# Nanobody substitutions against Immunity protein 53

The target is Immunity protein 53 from Flavobacteriales: MNKKKLLEKKDWEYYVFEEDNNIELSVPIPNPSPGFDIIYILDESEKEMYLHTGIKALEDRIEDMKINFSNYKMNSWR

The starting nanobody, numbered sequentially along its chain, is: QVQLVESGGGLVQPGGSLRLSCAASGFTFSDYGMTWVRQAPGKGPEWIAVIFPGGSTYRTDSTKGRFTISRDNAKNTLYLQMTSLKPEDTALYYCAKRGGASSDGSYRGPGTQVTVSS

Predicted complex (target, then binder):
Amino acid sequence: MNKKKLLEKKDWEYYVFEEDNNIELSVPIPNPSPGFDIIYILDESEKEMYLHTGIKALEDRIEDMKINFSNYKMNSWR
Amino acid sequence: QVQLVESGGGLVQPGGSLRLSCAASGFTFSDYGMTWVRQAPGKGPEWIAVIFPGGSTYRTDSTKGRFTISRDNAKNTLYLQMTSLKPEDTALYYCAKRGGASSDGSYRGPGTQVTVSS
């Protein structure tokens, strides 16, 4: 991922990347084995709140991603 | 104990420059994002900029590029370079440690006063 830059992470919970002008939230889903990642590009409101207040602004999104992962785009298996 | 102490404020004429410093202790400075916020008399807090551990920065459009956030991890110090200062920049400026994934929350310093006046 030559263009992605990690902004912050919590191992096995979430990873926040910067790519171009976007902020990407990645959440690993461990089952089924070997697991997979889902991704979400923050909308402008979420991006502003994240930049201003921190990861707490994304707690509800992260929980939704973990519970409703089938509604999110799957990244490559890594 | 997390401690943040701002300095470098003062009285300056319009068009002038100041560099604010924020000395940090009580945590591993290089692991956390840091933020500058200001509060003018009678107004709510206004976010100015953030710098992440890896060096990525974002700043508010309202200062029109006149303020630059930076950090020196070797000195545990956060900076705000302010240029082309205007009377509307008069405020209490404070730095803040962003909360991580833990429950340690965010911390801020007491602030340093910047007054821009003829």
């Amino acid at each position: 991922m030559n263009k992605k830059k990690l902004l912050e992470k919590k191992d096995w919970e979430y990873y926040v990347f910067e790519e171009d002008n976007n902020i990407e939230l990645s959440v690993p889903i461990p089952n089924p084995s070997p697991g997979f990642d889902i991704i979400y590009i923050l909308d402008e409101s979420e991006k502003e709140m994240y930049l201003h207040t921190g990861i707490k602004a994304l707690e509800d999104r992260i929980e939704d991603m973990k519970i409703n992962f089938s509604n999110y785009k799957m990244n490559s298996w890594r | 104990q997390v401690q943040l102490v701002e300095s470098g404020g003062g009285l300056v004429q319009p068009g002038g420059s100041l560099r604010l410093s924020c000395a940090a202790s009580g945590f591993t400075f290089s692991d956390y994002g840091m933020t500058w916020v200001r509060q003018a008399p009678g107004k709510g807090p206004e976010w100015i900029a953030v710098i992440f551990p890896g060096g990525s920065t974002y700043r508010t459009d309202s200062t029109k590029g006149r303020f630059t956030i930076s950090r020196d991890n070797a000195k545990n110090t956060l900076y705000l370079q302010m240029t082309s200062l205007k009377p509307e920049d008069t405020a209490l400026y404070y730095c803040a440690k962003r909360g991580g994934a833990s429950s340690d929350g965010s911390y801020r310093g007491p602030g340093t006063q910047v007054t821009v006046s003829s």

All structures and changes in binding here are computed predictions, not measurements.

## Round 1: V50A+G55S

In the binder's CDR2, Val50 grazes target Leu51 and Gly55 grazes target Lys5. Does V50A+G55S do anything to binding at all?

Yes, predicted binding is far weaker than for the starting design, our reference. No reliable pose emerges, and neither substitution can be blamed alone.

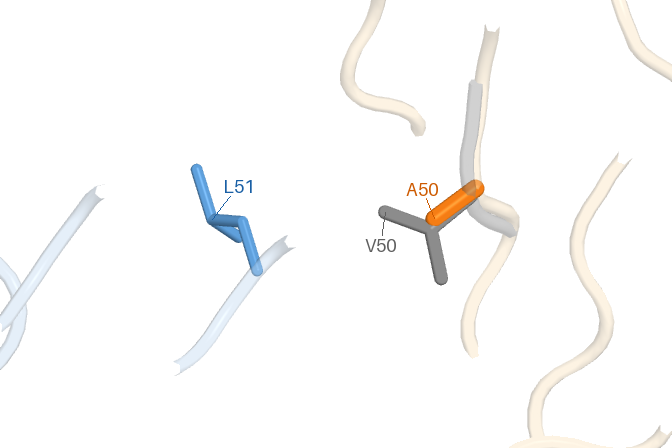
V50A overlaid on the reference pose near target Leu51, with the old side chain gray, the new one orange and target residues blue. Here and below, any dashes link polar atoms that lie close in one sampled model; some don't hold up in repeat predictions, and the text doesn't count them.

## Round 2: S56G

Binder Ser56, in CDR2, hydrogen-bonds to target Lys5 and Glu18. Does S56G weaken the interaction?

Yes, the modelled interaction weakens, and the binder's placement becomes uncertain. Glycine has no hydroxyl to make those bonds, and it may also loosen the loop.

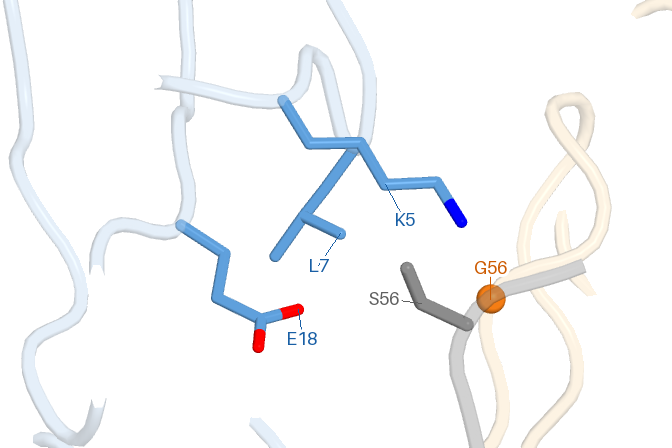
S56G beside target Lys5, Leu7 and Glu18.

## Round 3: F52Y

Phe52 of CDR2 rests against target Leu7, Tyr50 and Leu51. Can you tell whether F52Y improves or worsens binding?

It greatly worsens predicted binding, leaving no dependable pose. The added hydroxyl may be hard to accommodate in this largely hydrophobic patch.

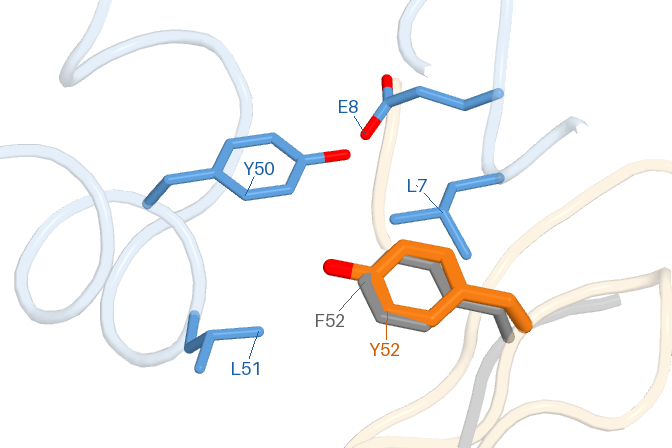
F52Y among target Leu7, Tyr50 and Leu51.

## Round 4: R98L

In CDR3, Arg98 hydrogen-bonds to the backbone of Tyr50 and Leu51 in a target helix. Does R98L make any difference?

Yes, computed binding falls sharply, and no convincing complex forms. Leucine's side chain cannot donate hydrogen bonds, so the binder probably loses its hold on that backbone.

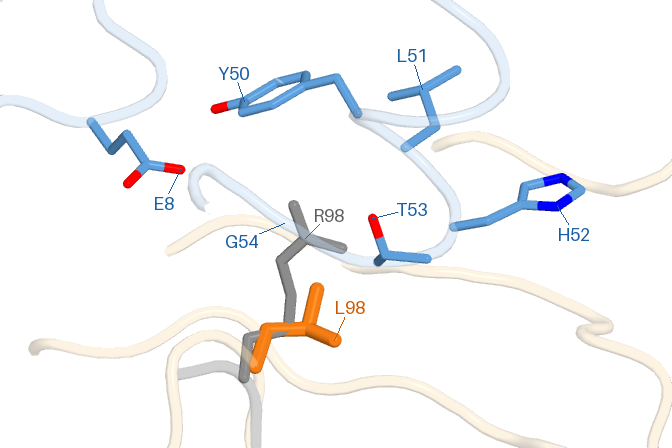
R98L overlaid on the reference pose near target Tyr50 and Leu51.

## Round 5: R98F+A101Y

While binder Arg98 bonds to that helix, Ala101 of CDR3 lies against target Lys10. Does R98F+A101Y weaken the interaction?

Yes, severely, according to the prediction. There is no trustworthy pose to inspect. Phenylalanine cannot replace arginine's hydrogen bonds, though the bulky new tyrosine could also contribute.

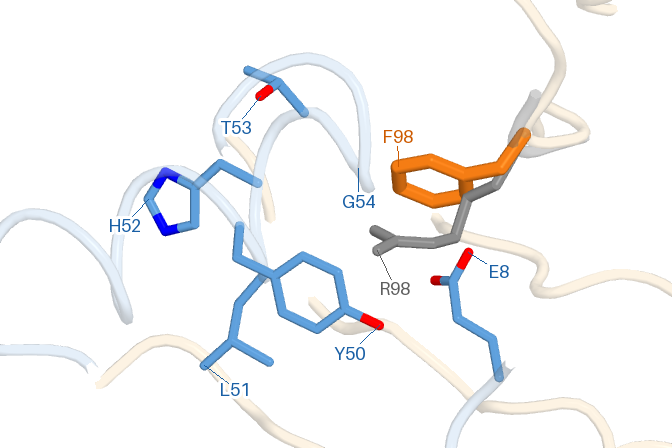
R98F overlaid on the reference pose near target Tyr50 and Leu51.

## Round 6: S56G+S103G

Binder Ser56 bonds to target Lys5 and Glu18, whereas Ser103 of CDR3 has no consistent partner. Is binding better or worse with S56G+S103G?

It is predicted to be far worse, with the pose unresolved. The drop exceeds that for S56G alone, so Ser103 may help shape its loop.

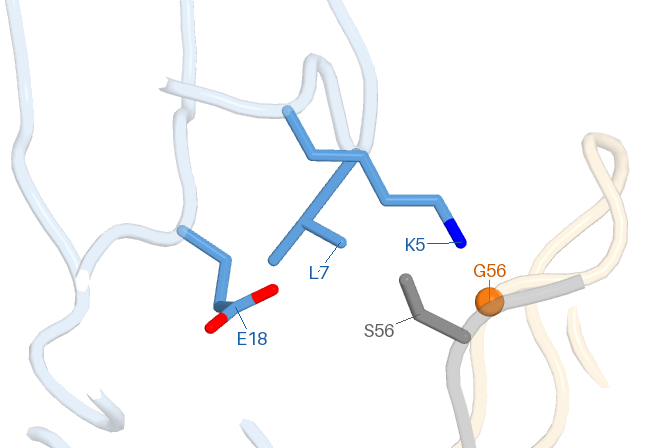
S56G near target Lys5, Leu7 and Glu18.

## Round 7: Y58L

Tyr58 of CDR2 hydrogen-bonds to target Glu18 and leans on target Leu51. Does Y58L affect binding at all?

Yes, binding is expected to be much weaker, and the binder finds no clear placement. Leucine is hydrophobic, but it probably cannot reproduce the ring's reach and flat face.

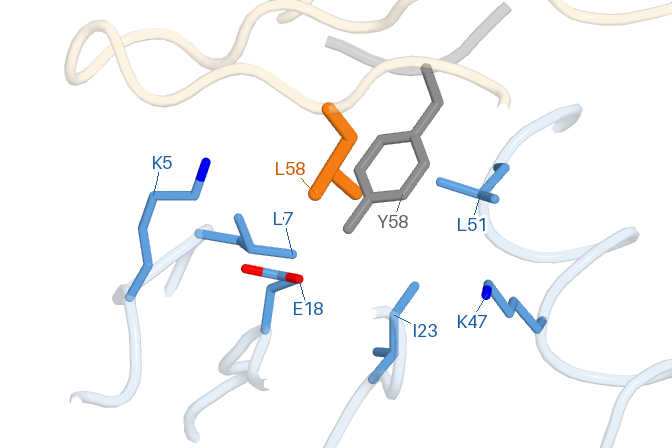
Y58L beside target Leu7, Glu18 and Leu51.

## Round 8: Y58R

Take binder Tyr58 again, with its contacts to target Glu18 and Leu51. Does Y58R loosen the interaction?

Yes, the computed interaction is far weaker, with no credible pose. Arginine could in principle pair with the glutamate, but charge apparently does not make up for the ring.

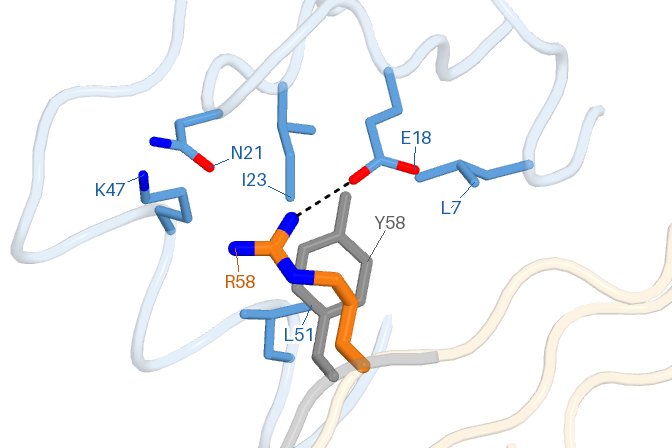
Y58R near target Leu7, Glu18, Lys47 and Leu51.

## Round 9: Y58F

Binder Tyr58 offers a hydroxyl to target Glu18 and a ring to target Leu51. Would you say Y58F improves or worsens binding?

It improves predicted binding, and this design becomes the reference. Phe58 nestles against target Leu7, Glu18 and Leu51 without the hydrogen bond. Considering leucine and arginine too, the ring seems to be what matters, and dropping the hydroxyl may make it cheaper to bury.

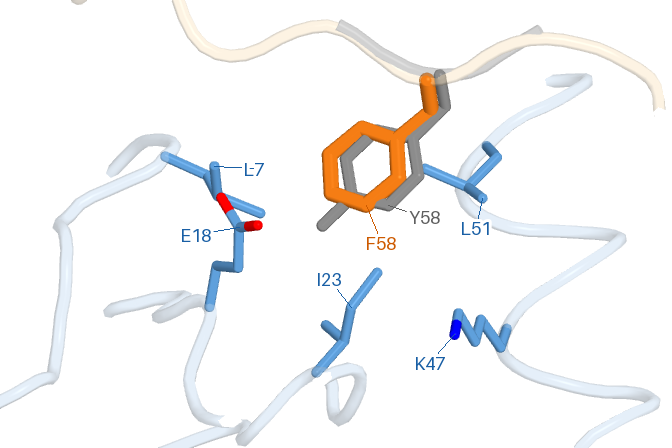
Y58F among target Leu7, Glu18 and Leu51.

## Round 10: F52Y

With Phe58 in place, binder Phe52 still meets target Leu7, Tyr50 and Leu51. Does F52Y change anything in this setting?

Yes, modelled binding drops steeply. Tyr52 keeps target Leu7 and Tyr50 and even hydrogen-bonds to the latter, but it loses Leu51. The new bond seems a poor trade for hydrophobic packing.

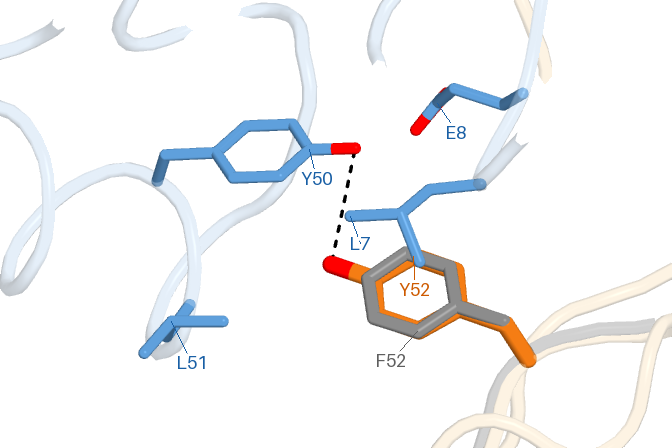
F52Y beside target Leu7, Tyr50 and Leu51.

## Round 11: R98S+A101H

Binder Arg98 holds the backbone of target Tyr50 and Leu51, and binder Ala101 now sits against target Ile55. Does R98S+A101H weaken the interaction?

Yes, the predicted loss is large, and the pose is uncertain. Serine is probably too short to reach that backbone, and histidine may crowd alanine's spot, but the effects cannot be separated.

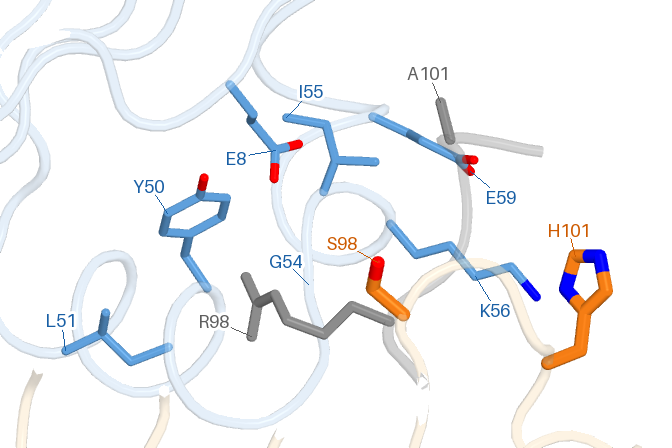
R98S+A101H overlaid on the reference pose near target Tyr50, Leu51 and Ile55.

## Round 12: G54Y

Gly54 of CDR2 only brushes target Lys5. Can you tell whether G54Y helps or harms binding?

It helps in the prediction, so it joins Y58F in the reference. Tyr54 lies along target strand residues Leu6, Leu7 and Glu8. Binder Phe52 also gains contact with Glu8, while binder Ser56 loses its bond to target Glu18. The ring likely covers enough new surface to outweigh that loss.

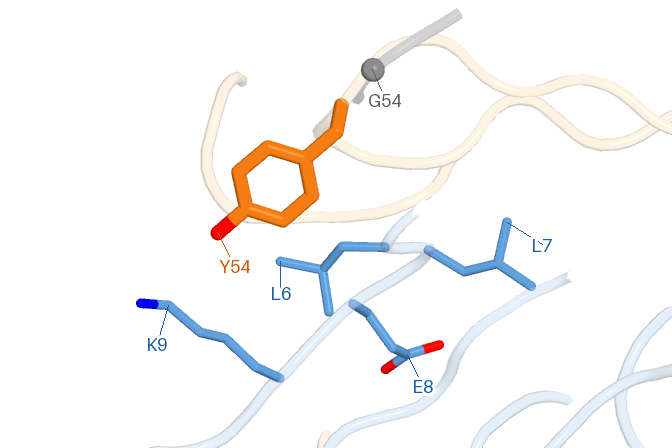
G54Y beside target Leu6, Leu7, Glu8 and Lys9.

## Round 13: F58G+A101S

Binder Phe58 presses on target Leu7, Glu18 and Leu51, while binder Ala101 skims target Tyr14, Ile55 and Glu59. Does F58G+A101S do anything to binding?

Yes, it greatly weakens computed binding. Gly58 makes no lasting contact, Ser101 only grazes target Ile55, Lys56 and Glu59, and binder Phe52 loses target Glu8. The missing ring is the likelier cause, although this pair does not isolate it.

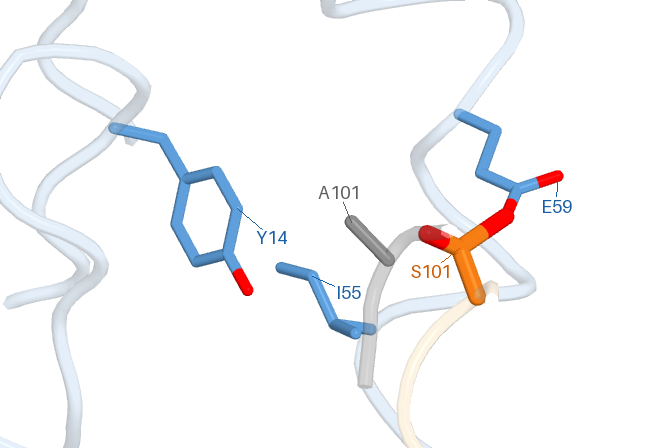
A101S near target Tyr14, Ile55 and Glu59.

## Round 14: F52T

In the reference, binder Phe52 contacts target Leu7, Glu8, Tyr50 and Leu51. Does F52T weaken the interaction?

Yes, it is expected to be far weaker, and no reliable pose appears. Small, polar threonine probably cannot span the gap between the target's strand and helix.

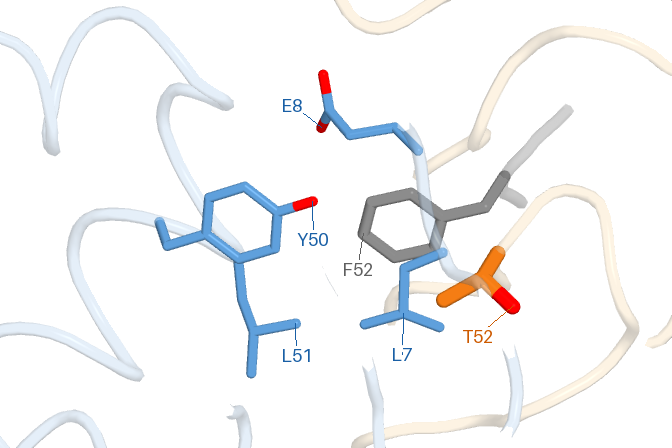
F52T among target Leu7, Glu8, Tyr50 and Leu51.

## Round 15: S102A

Ser102 of CDR3 has no persistent contact with the target. Does S102A improve or worsen binding?

Neither: it looks neutral in the prediction, and the reference keeps serine. Ala102 just reaches target Lys56, and the lost hydroxyl appears to matter little here.

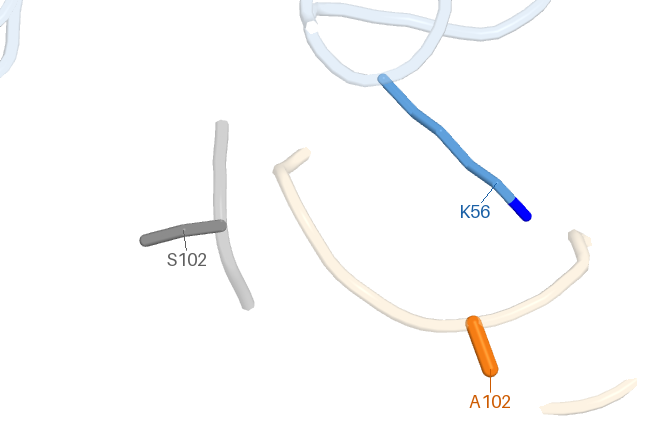
S102A near target Lys56, with the reference binder overlaid on the new pose.

## Round 16: P53M+S56K

In CDR2, Pro53 rests on target Glu8, and Ser56 now lightly touches target Lys5, Leu7 and Glu18. Does P53M+S56K have any effect?

Yes, it weakens modelled binding. Met53 keeps target Glu8, and Lys56 lies against target Leu7 and Glu18 without a salt bridge. Binder Phe52 and Tyr54 both lose Glu8, perhaps because the loop shifts without its rigid proline, though either substitution could be responsible.

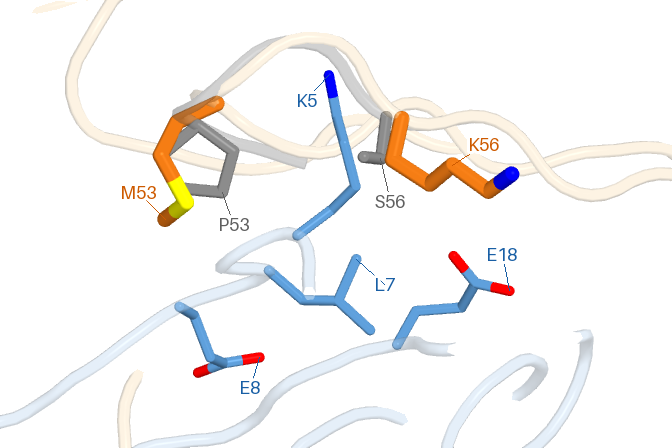
P53M+S56K beside target Lys5, Leu7, Glu8 and Glu18.

## Round 17: R98N

Binder Arg98 still hydrogen-bonds to the backbone of target Tyr50 and Leu51. Does R98N loosen the interaction?

Yes, the predicted interaction weakens. Asn98 merely brushes target Gly54, and binder Tyr54 loses target Leu7. Asparagine can donate hydrogen bonds, but it apparently lacks the reach or shape to make these.

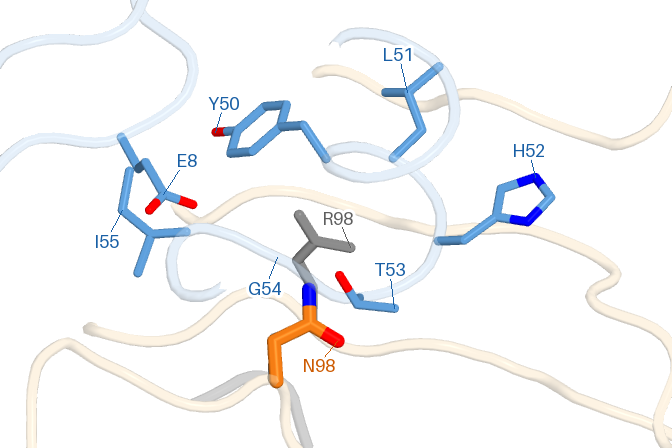
R98N near target Tyr50, Leu51 and Gly54.

## Round 18: F58L+G100M

Binder Phe58 sits against target Leu7, Glu18 and Leu51, and Gly100 of CDR3 grazes target Ile55. Is binding better or worse with F58L+G100M?

Computed binding is much worse, with no settled pose. That fits the earlier result for leucine at position 58, although methionine may also disturb CDR3.

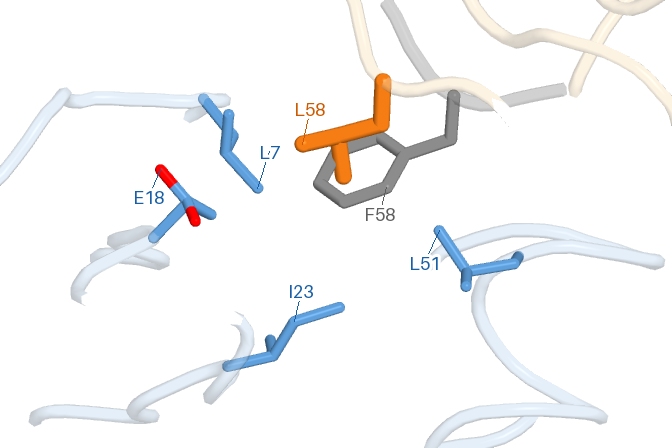
F58L among target Leu7, Glu18, Ile23 and Leu51.

## Round 19: S56R+R98H

Binder Ser56 skims target Lys5, Leu7 and Glu18, while binder Arg98 bonds to the backbone of target Tyr50 and Leu51. Does S56R+R98H change binding at all?

Yes, it strengthens predicted binding, and both substitutions enter the reference. Arg56 lies against target Leu7 and forms a salt bridge with Glu18. His98 keeps a hydrogen bond to the backbone of target Leu51 and rests on Thr53 and Gly54.

Nearby, the backbone of binder Gly99 now bonds to that of target Thr53, and the backbone of binder Ser102 bonds to target Lys56, although binder Phe52 loses target Glu8. The charge pair may help, and compact histidine may let CDR3 settle closer, but neither substitution is tested alone.

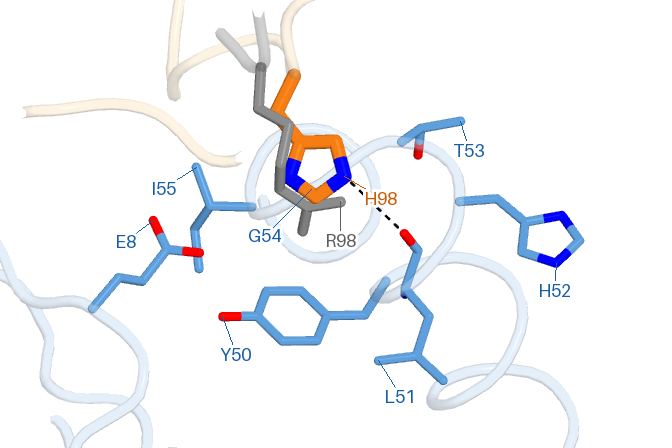
R98H beside target Tyr50, Leu51, Thr53 and Gly54.

## What the predictions favor

The best design overall carries G54Y+S56R+Y58F+R98H and is predicted to bind far better than the start, with a confidently modelled interface.

Its sequence is: QVQLVESGGGLVQPGGSLRLSCAASGFTFSDYGMTWVRQAPGKGPEWIAVIFPYGRTFRTDSTKGRFTISRDNAKNTLYLQMTSLKPEDTALYYCAKHGGASSDGSYRGPGTQVTVSS

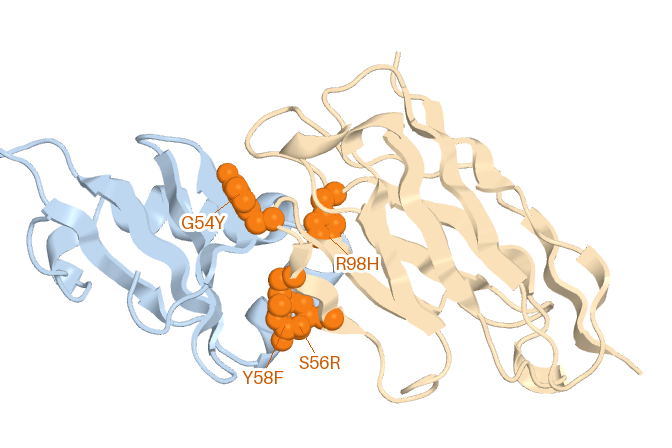
The final complex, with the target pale blue, the binder pale orange and side chains that differ from the start as orange spheres.

The predictions favor an aromatic CDR2 over the target patch around Leu7, Tyr50 and Leu51. Phenylalanine does best among the residues tried at binder positions 52 and 58, and tyrosine at 54 extends the contact to target Leu6 and Glu8. Binder Pro53 also meets Glu8, while framework Trp47, never varied, rests on target Leu51 and His52.

Around that core, they favor well-placed polar partners. Binder position 98 appears to need a side chain that can hydrogen-bond to the backbone of target Leu51, as arginine and histidine do. The best combination pairs histidine there with arginine at 56, opposite target Glu18. Binder Gly99 and Ser102 contribute through their backbones.

The predictions argue against nonaromatic residues or an extra hydroxyl at binder positions 52 and 58, glycine at 56, and side chains at 98 that cannot bond to the target helix.